# Side-chain changes in a minibinder against a secreted gammaproteobacterial protein

The target was a secreted protein from Gammaproteobacteria, or possibly one domain of it.

Target sequence: MRYLMGCLMLSVSSVSMATEAQMKQWEKMDRCSNAAYITVNVLESSADGMQQEIALQGSIKGLKTNTKLGAATPTENELRGSYNFLLRVSAGMPRPYAKREHDWLVAQAASACSLWVPD

Starting binder sequence: SKSREELLEEIEELLDELGELDEETMEVLQIMVEMAIEHGADKKTLEKIIEHLESEIEEAEEEQA

This is the structural model for those sequences.
Amino acid sequence: MRYLMGCLMLSVSSVSMATEAQMKQWEKMDRCSNAAYITVNVLESSADGMQQEIALQGSIKGLKTNTKLGAATPTENELRGSYNFLLRVSAGMPRPYAKREHDWLVAQAASACSLWVPD
Amino acid sequence: SKSREELLEEIEELLDELGELDEETMEVLQIMVEMAIEHGADKKTLEKIIEHLESEIEEAEEEQA
Repeated sequence: MRYLMGCLMLSVSSVSMATEAQMKQWEKMDRCSNAAYITVNVLESSADGMQQEIALQGSIKGLKTNTKLGAATPTENELRGSYNFLLRVSAGMPRPYAKREHDWLVAQAASACSLWVPD
Repeated sequence: SKSREELLEEIEELLDELGELDEETMEVLQIMVEMAIEHGADKKTLEKIIEHLESEIEEAEEEQA
């Protein structure tokens, strides 16, 4: 599959300037990837919906003081949107998730967050 | 430029096409579409969803090859 994508690699042969809109979209994608990862872990590790909500609130509070992610720190809306999306998608999936299912859920939630969840 | 209704019709067609290739992914993206509409997605958001569906269809076709 990687060599079939060789045309994409050739299209980036020089340094190009990203537009402001493209930069904001990349930053949104970074935040949404982090939101997806956090919320999949909340769903996987918490015993029930009440404990999941408590863990989500703890993550929101922790991110307000944690500078590790910097500009990629998810907003509360991004965390809640990813969480609400994952609640619908993961219904009935046994936990803990296998690596393939975990990675798949992260990818889907990041996409949903990037596409329609407000900052 | 396409109307909101034309964009929604195109999304439905893409979901049908994806469902023939990867039903599990289609079901997830149908939820994403439903939730985007619930949250007041505008035409720009619907256009982005179309691009995402097209990308997922392309990926599903490559996995079958």

Nothing was measured in the lab: every structure and outcome here was a computational prediction.

## Trial 1: p.Met35Phe

In the presence of p.Met35Phe, predicted binding appeared diminished. Met35, on binder helix 2, had packed against the target's Asn84, Phe85, Arg88 and Trp116, but the variant could not be placed reliably. A rigid ring may have fitted poorly where flexible methionine could bend. The starting design remained the incumbent.

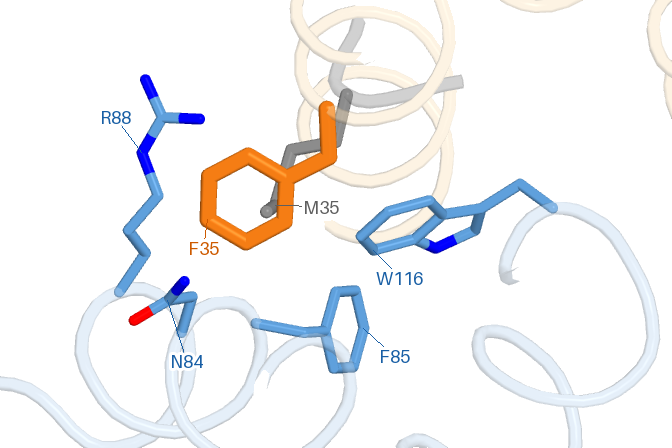
Binder p.Met35Phe, old side chain gray and new orange, with target Asn84, Phe85, Arg88 and Trp116 in blue. The close-ups each come from a single predicted structure, whose polar contacts are dashed; some don't hold up in repeat predictions, and the text doesn't count them.

## Trial 2: p.Glu24Pro/p.Lys48Arg

Predicted affinity following p.Glu24Pro/p.Lys48Arg was essentially unchanged. On helix 2, proline gave up Glu24's contact with target Trp104. On helix 3, Lys48 had only grazed target Gln25 and Leu115, whereas arginine packed against Leu115 and hydrogen-bonded to its backbone. Loss and gain may have cancelled, or neither mattered much. Neither change was kept.

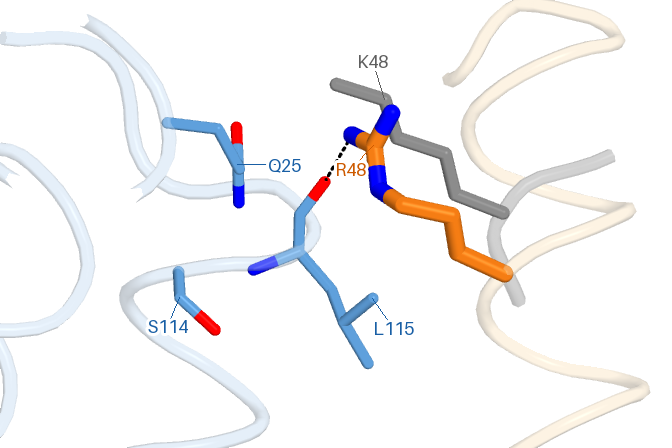
Binder p.Lys48Arg with target Gln25, Ser114 and Leu115.

## Trial 3: p.Met35Val/p.His52Tyr

When p.Met35Val/p.His52Tyr was put into the binder, predicted affinity rose sharply. Val35 kept target Asn84 and Phe85, left Arg88 and Trp116, and met Gly81. On helix 3, His52 had touched target Leu115, and Tyr52 reached Trp116 as well.

The binder shifted. Its Leu29 and Val33 gained target Trp116, its His39 traded that ring for a backbone hydrogen bond with target Asn77, and its Val28 lost target Gln108. Compact valine may have let the helices approach more closely, while tyrosine offered more packing surface, but their contributions were not separated. Both entered the new incumbent.

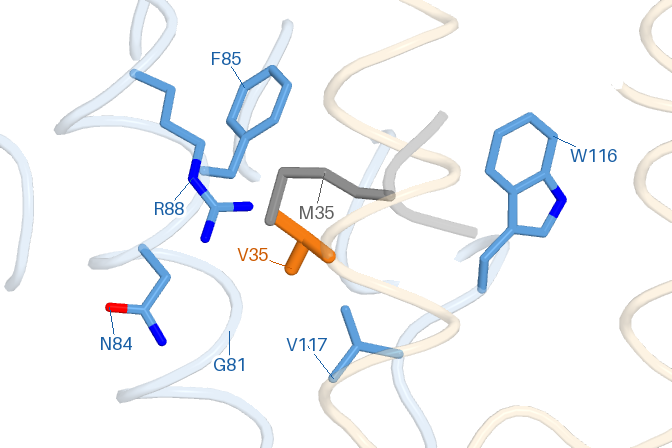
Binder p.Met35Val with target Gly81, Asn84, Phe85, Arg88, Trp116 and Val117.

## Trial 4: p.Glu34Lys/p.Glu56Lys

Upon p.Glu34Lys/p.Glu56Lys, the complex was predicted to form far less readily. Glu34, on helix 2, had brushed target Arg88, while Glu56, on helix 3, had no consistent partner. The variant had no dependable binding position. Repulsion between Lys34 and the arginine was plausible, although either charge reversal could have contributed. The incumbent stood.

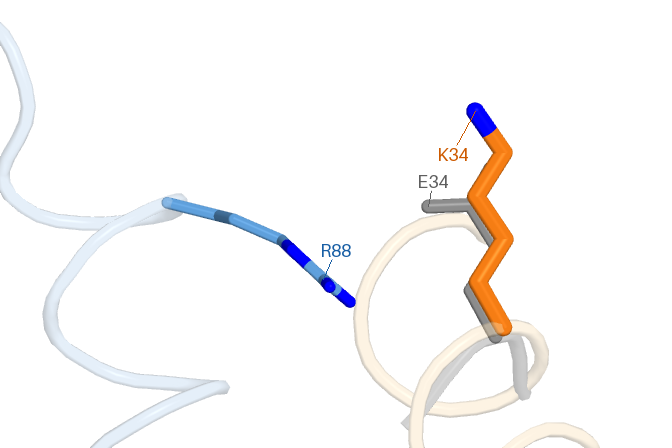
Binder p.Glu34Lys with target Arg88, the variant overlaid on the incumbent's pose.

## Trial 5: p.Glu38Arg

With p.Glu38Arg applied, predicted binding was reduced. Glu38, on helix 2, had formed a salt bridge with target Arg88, whereas the new arginine merely skimmed target Asn84. This lone change suggested that pairing a negative charge with Arg88 was useful. Glutamate stayed.

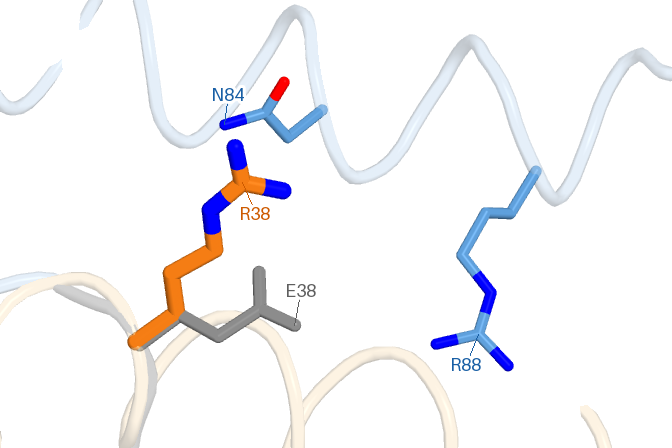
Binder p.Glu38Arg with target Asn84 and Arg88.

## Trial 6: p.Val35Trp/p.Ile49Tyr

In the presence of p.Val35Trp/p.Ile49Tyr, predicted binding appeared greatly diminished. Val35 had nestled against target Gly81, Asn84 and Phe85, and Ile49, on helix 3, against target Trp116. No reliable arrangement emerged with the aromatic replacements. Crowding at position 35 would have agreed with the phenylalanine result, but tyrosine could equally have been responsible. Both were dropped.

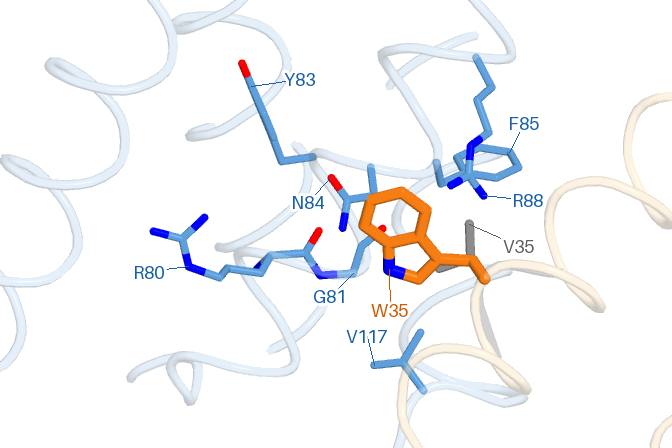
Binder p.Val35Trp with target residues including Gly81, Asn84 and Phe85, the variant overlaid on the incumbent's pose.

## Trial 7: p.Ala41Phe

Predicted affinity following p.Ala41Phe was much lower. Ala41, in the loop between binder helices 2 and 3, had lightly touched target Trp116 and Pro118. With phenylalanine, the binder's placement became uncertain. The ring may have crowded those neighbours or disturbed the loop, so a light contact need not have meant spare room. Alanine stayed.

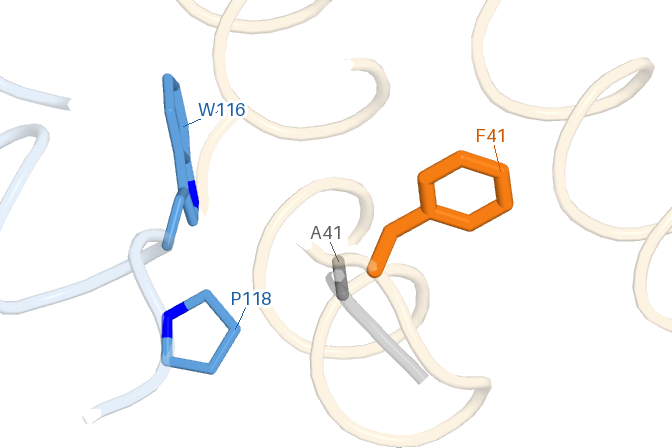
Binder p.Ala41Phe with target Trp116 and Pro118.

## Trial 8: p.Ala36Leu/p.Glu56Gln

When p.Ala36Leu/p.Glu56Gln was put into the binder, predicted affinity fell steeply. Ala36, on helix 2, had rested against target Trp116, while Glu56 had lacked a steady partner. The variant gave no trustworthy complex. Leucine probably took up room the tryptophan needed, although an effect of neutralizing Glu56 was not excluded. Neither was kept.

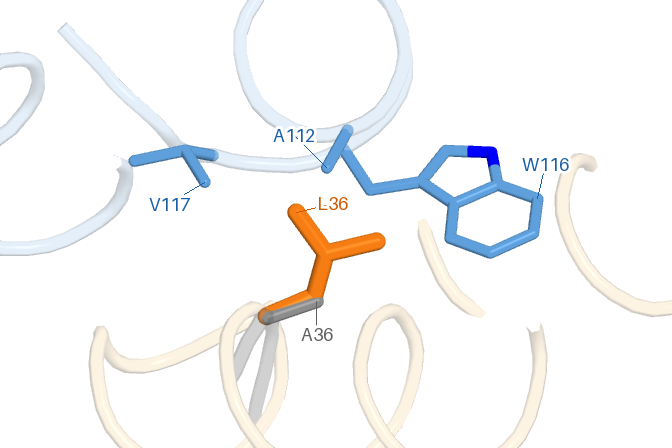
Binder p.Ala36Leu with target Ala112, Trp116 and Val117, the variant overlaid on the incumbent's pose.

## Trial 9: p.Ile31His

Upon p.Ile31His, the complex was predicted to form much less readily. Ile31, on helix 2, had packed against target Phe85, Arg88 and Val89, and histidine left the binder without a well-defined position. A flat, polar ring was probably a poor substitute for branched hydrocarbon on this largely nonpolar patch. Isoleucine stayed.

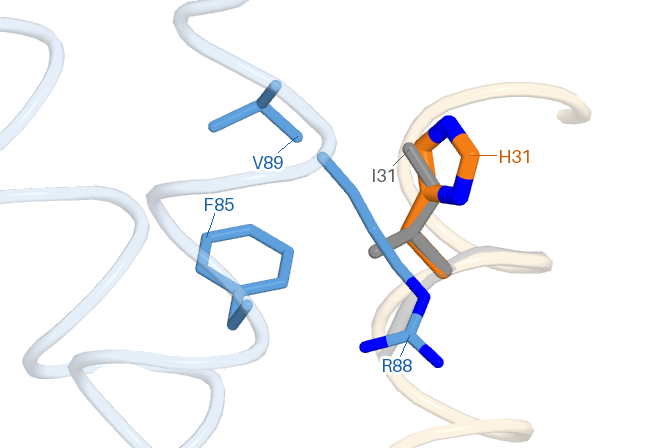
Binder p.Ile31His with target Phe85, Arg88 and Val89.

## Trial 10: p.Thr45Glu/p.Glu63Tyr

With p.Thr45Glu/p.Glu63Tyr applied, predicted binding was greatly reduced. Thr45, on helix 3, had packed against target Trp116, but glutamate only grazed target Pro118. Binder Val35 also lost target Asn84. Position 63, farther along helix 3, made no steady contact before or after, so suspicion fell on the longer, charged residue at 45, without proof. The incumbent stood.

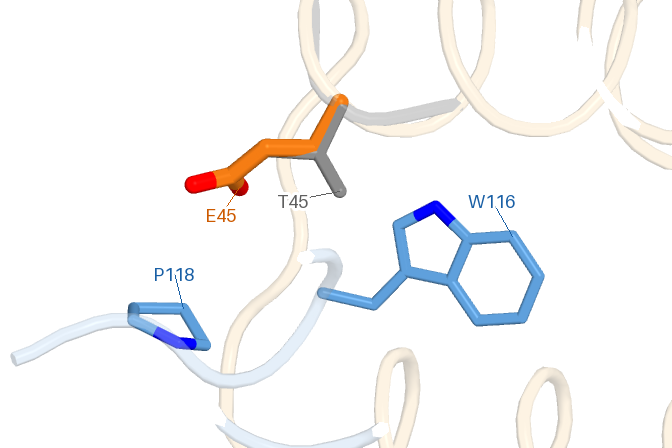
Binder p.Thr45Glu with target Trp116 and Pro118.

## Trial 11: p.Ala41Leu/p.Glu59Phe

In the presence of p.Ala41Leu/p.Glu59Phe, predicted binding appeared strongly diminished. Leucine enlarged the loop residue beside target Trp116 and Pro118, while phenylalanine replaced a helix 3 glutamate with no regular target contact. The variant could not be positioned with confidence. Bulk in the loop was again a candidate cause, but the pairing left this open. Both were discarded.

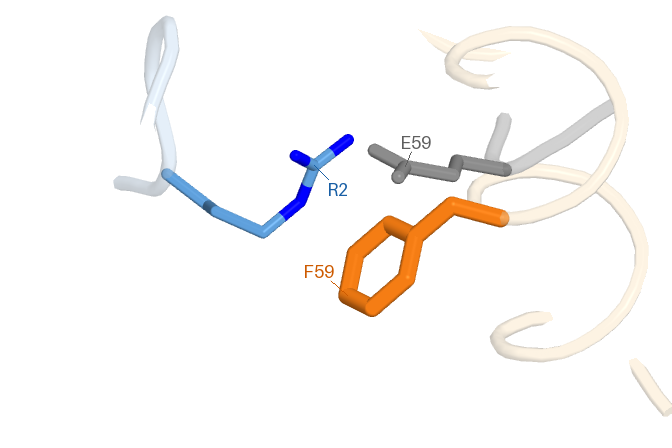
Binder p.Glu59Phe with target Arg2.

## Trial 12: p.Ala41Leu

Predicted affinity following p.Ala41Leu alone was much lower. Alanine's light contact with target Trp116 and Pro118 again gave way to an uncertain complex, so the loss did not require p.Glu59Phe. Since both an aliphatic and an aromatic replacement had done badly, size seemed the likely constraint. Ala41 was retained.

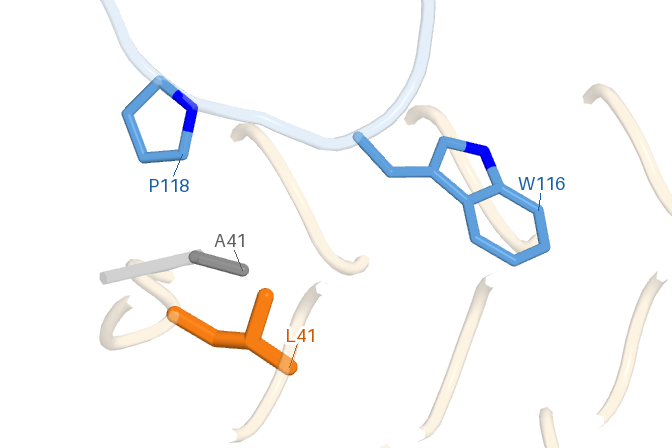
Binder p.Ala41Leu with target Trp116 and Pro118.

## Trial 13: p.Leu29Trp/p.Tyr52Val

When p.Leu29Trp/p.Tyr52Val was put into the binder, predicted affinity fell sharply. Leu29, on helix 2, had touched target Trp116, but tryptophan met Leu115 instead. Val52 held neither of those residues, both of which tyrosine had reached.

The binder moved: its Met32 and Val33 lost target Trp116, and its His39 lost the backbone hydrogen bond with target Asn77. Binder Val35 gained Trp116 and Ile49 gained Leu115, apparently without compensating. Added bulk at 29, lost reach at 52, or both could have been responsible. Neither was kept.

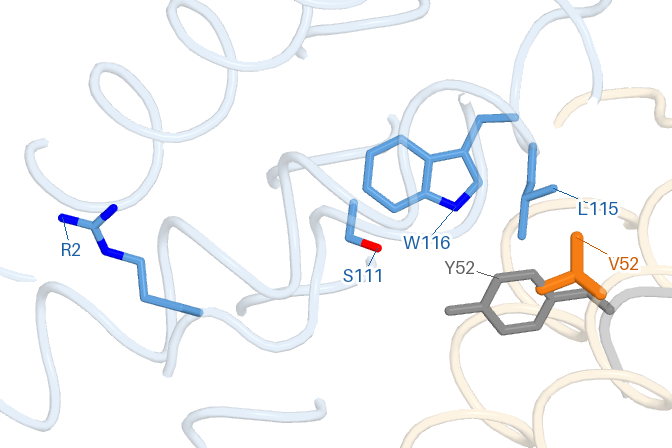
Binder p.Tyr52Val with target Arg2, Ser111, Leu115 and Trp116.

## Trial 14: p.Met32Leu

Upon p.Met32Leu, the complex was predicted to form more readily. Met32, on helix 2, had packed against target Phe85, Gln108, Ala112 and Trp116. Leucine kept Phe85 and Ala112 and exchanged the others for Leu115. Its shorter, branched shape may have suited this nonpolar surface better.

The binder shifted again. Its His39 regained target Trp116 but lost the backbone hydrogen bond with Asn77, its Leu29 and Val33 left Trp116, and its Lys48 approached the like-charged target Lys28. With such mixed effects, the contacts did not fully explain the gain. Leu32 joined the incumbent.

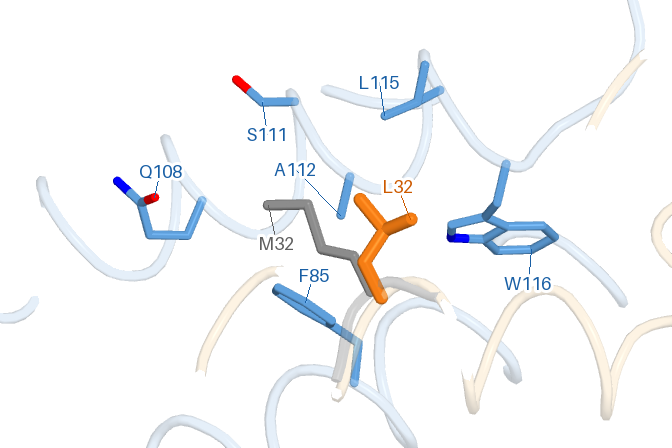
Binder p.Met32Leu with target Phe85, Gln108, Ser111, Ala112, Leu115 and Trp116.

## Trial 15: p.Ala36Thr/p.Lys48Tyr

With p.Ala36Thr/p.Lys48Tyr applied, predicted binding was severely reduced. Ala36 had lain against target Trp116. Lys48, though near target Lys28, had packed on Leu115 and formed a salt bridge with Asp119. The variant had no reliable placement. Threonine may have crowded the tryptophan, and tyrosine could not supply the positive charge; either might have mattered. Both were dropped.

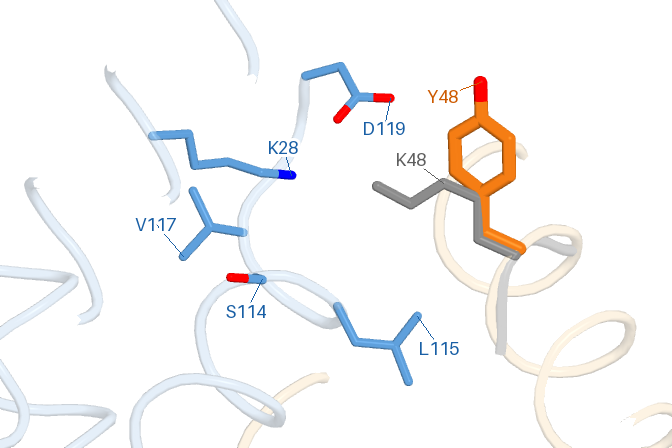
Binder p.Lys48Tyr with target residues including Lys28, Leu115 and Asp119, the variant overlaid on the incumbent's pose.

## Trial 16: p.Ile49Tyr

In the presence of p.Ile49Tyr, predicted binding appeared greatly diminished. Ile49 had packed against target Leu115 in this incumbent, and tyrosine left the complex poorly defined, perhaps by crowding the interface or the binder's own helices. This also suggested that Trp35 need not have caused the loss in trial 6. Isoleucine stayed.

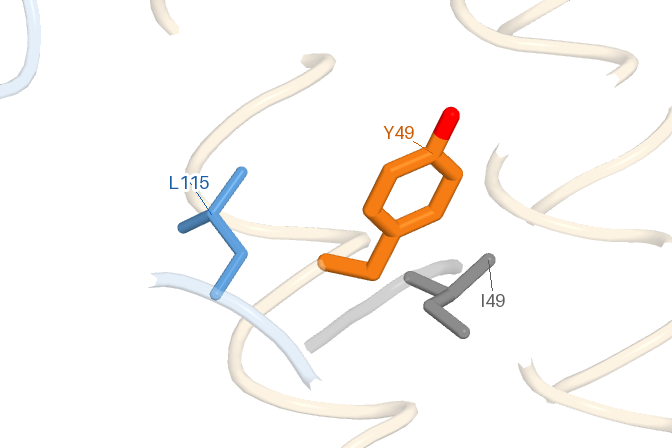
Binder p.Ile49Tyr with target Leu115.

## Trial 17: p.Val28Gln/p.Tyr52Phe

Predicted affinity following p.Val28Gln/p.Tyr52Phe was much lower. Val28, on helix 2, had packed against target Phe85 and Trp104, and Tyr52 against target Leu115. No dependable complex emerged. Placing a polar amide against aromatic rings seemed more disruptive than removing tyrosine's hydroxyl, but neither change was tested alone. The incumbent stood.

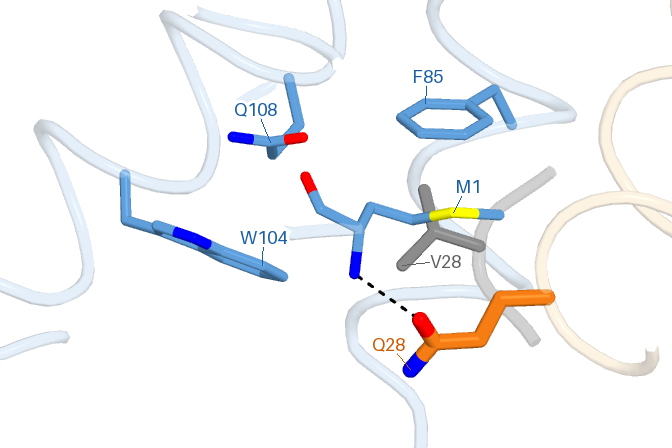
Binder p.Val28Gln with target Met1, Phe85, Trp104 and Gln108.

## The final design

The best design carried p.Met32Leu/p.Met35Val/p.His52Tyr. It was predicted to bind far better than the start, and its interface was modelled with confidence.

Final binder sequence: SKSREELLEEIEELLDELGELDEETMEVLQILVEVAIEHGADKKTLEKIIEYLESEIEEAEEEQA

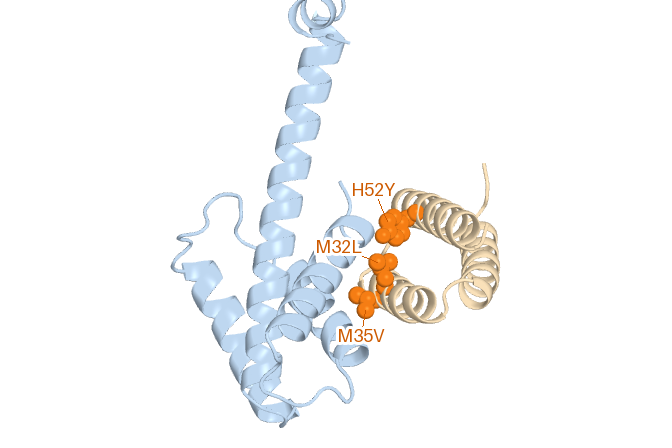
The whole final complex, target pale blue and binder pale orange, with side chains that differ from the start as orange spheres.

## What the target wanted from a binder

The predictions favored compact, nonpolar side chains along binder helix 2. Val28, Ile31, Leu32 and Val35 surrounded target Phe85, also reaching Trp104, Val89, Ala112 and Gly81, respectively. On helix 3, Lys48, Ile49 and Tyr52 covered target Leu115. Beside target Trp116, the predictions favored small binder residues: Ala36, Thr45 and, in the loop, Ala41.

Polar contacts bordered this core. Binder Glu34 and Glu38 formed salt bridges with target Arg88, as did binder Lys48 with target Asp119. Binder His39, never varied, packed against target Trp116 and hydrogen-bonded to Asn77 and Asn84.

Single changes gave the clearest guidance: the predictions favored leucine over methionine at 32, and avoiding histidine at 31, phenylalanine at 35, arginine at 38, bulk at 41 and tyrosine at 49. More tentatively, from paired changes, they favored keeping 28 nonpolar, 34 acidic, 36 small, 45 short and uncharged, 48 basic and 52 aromatic.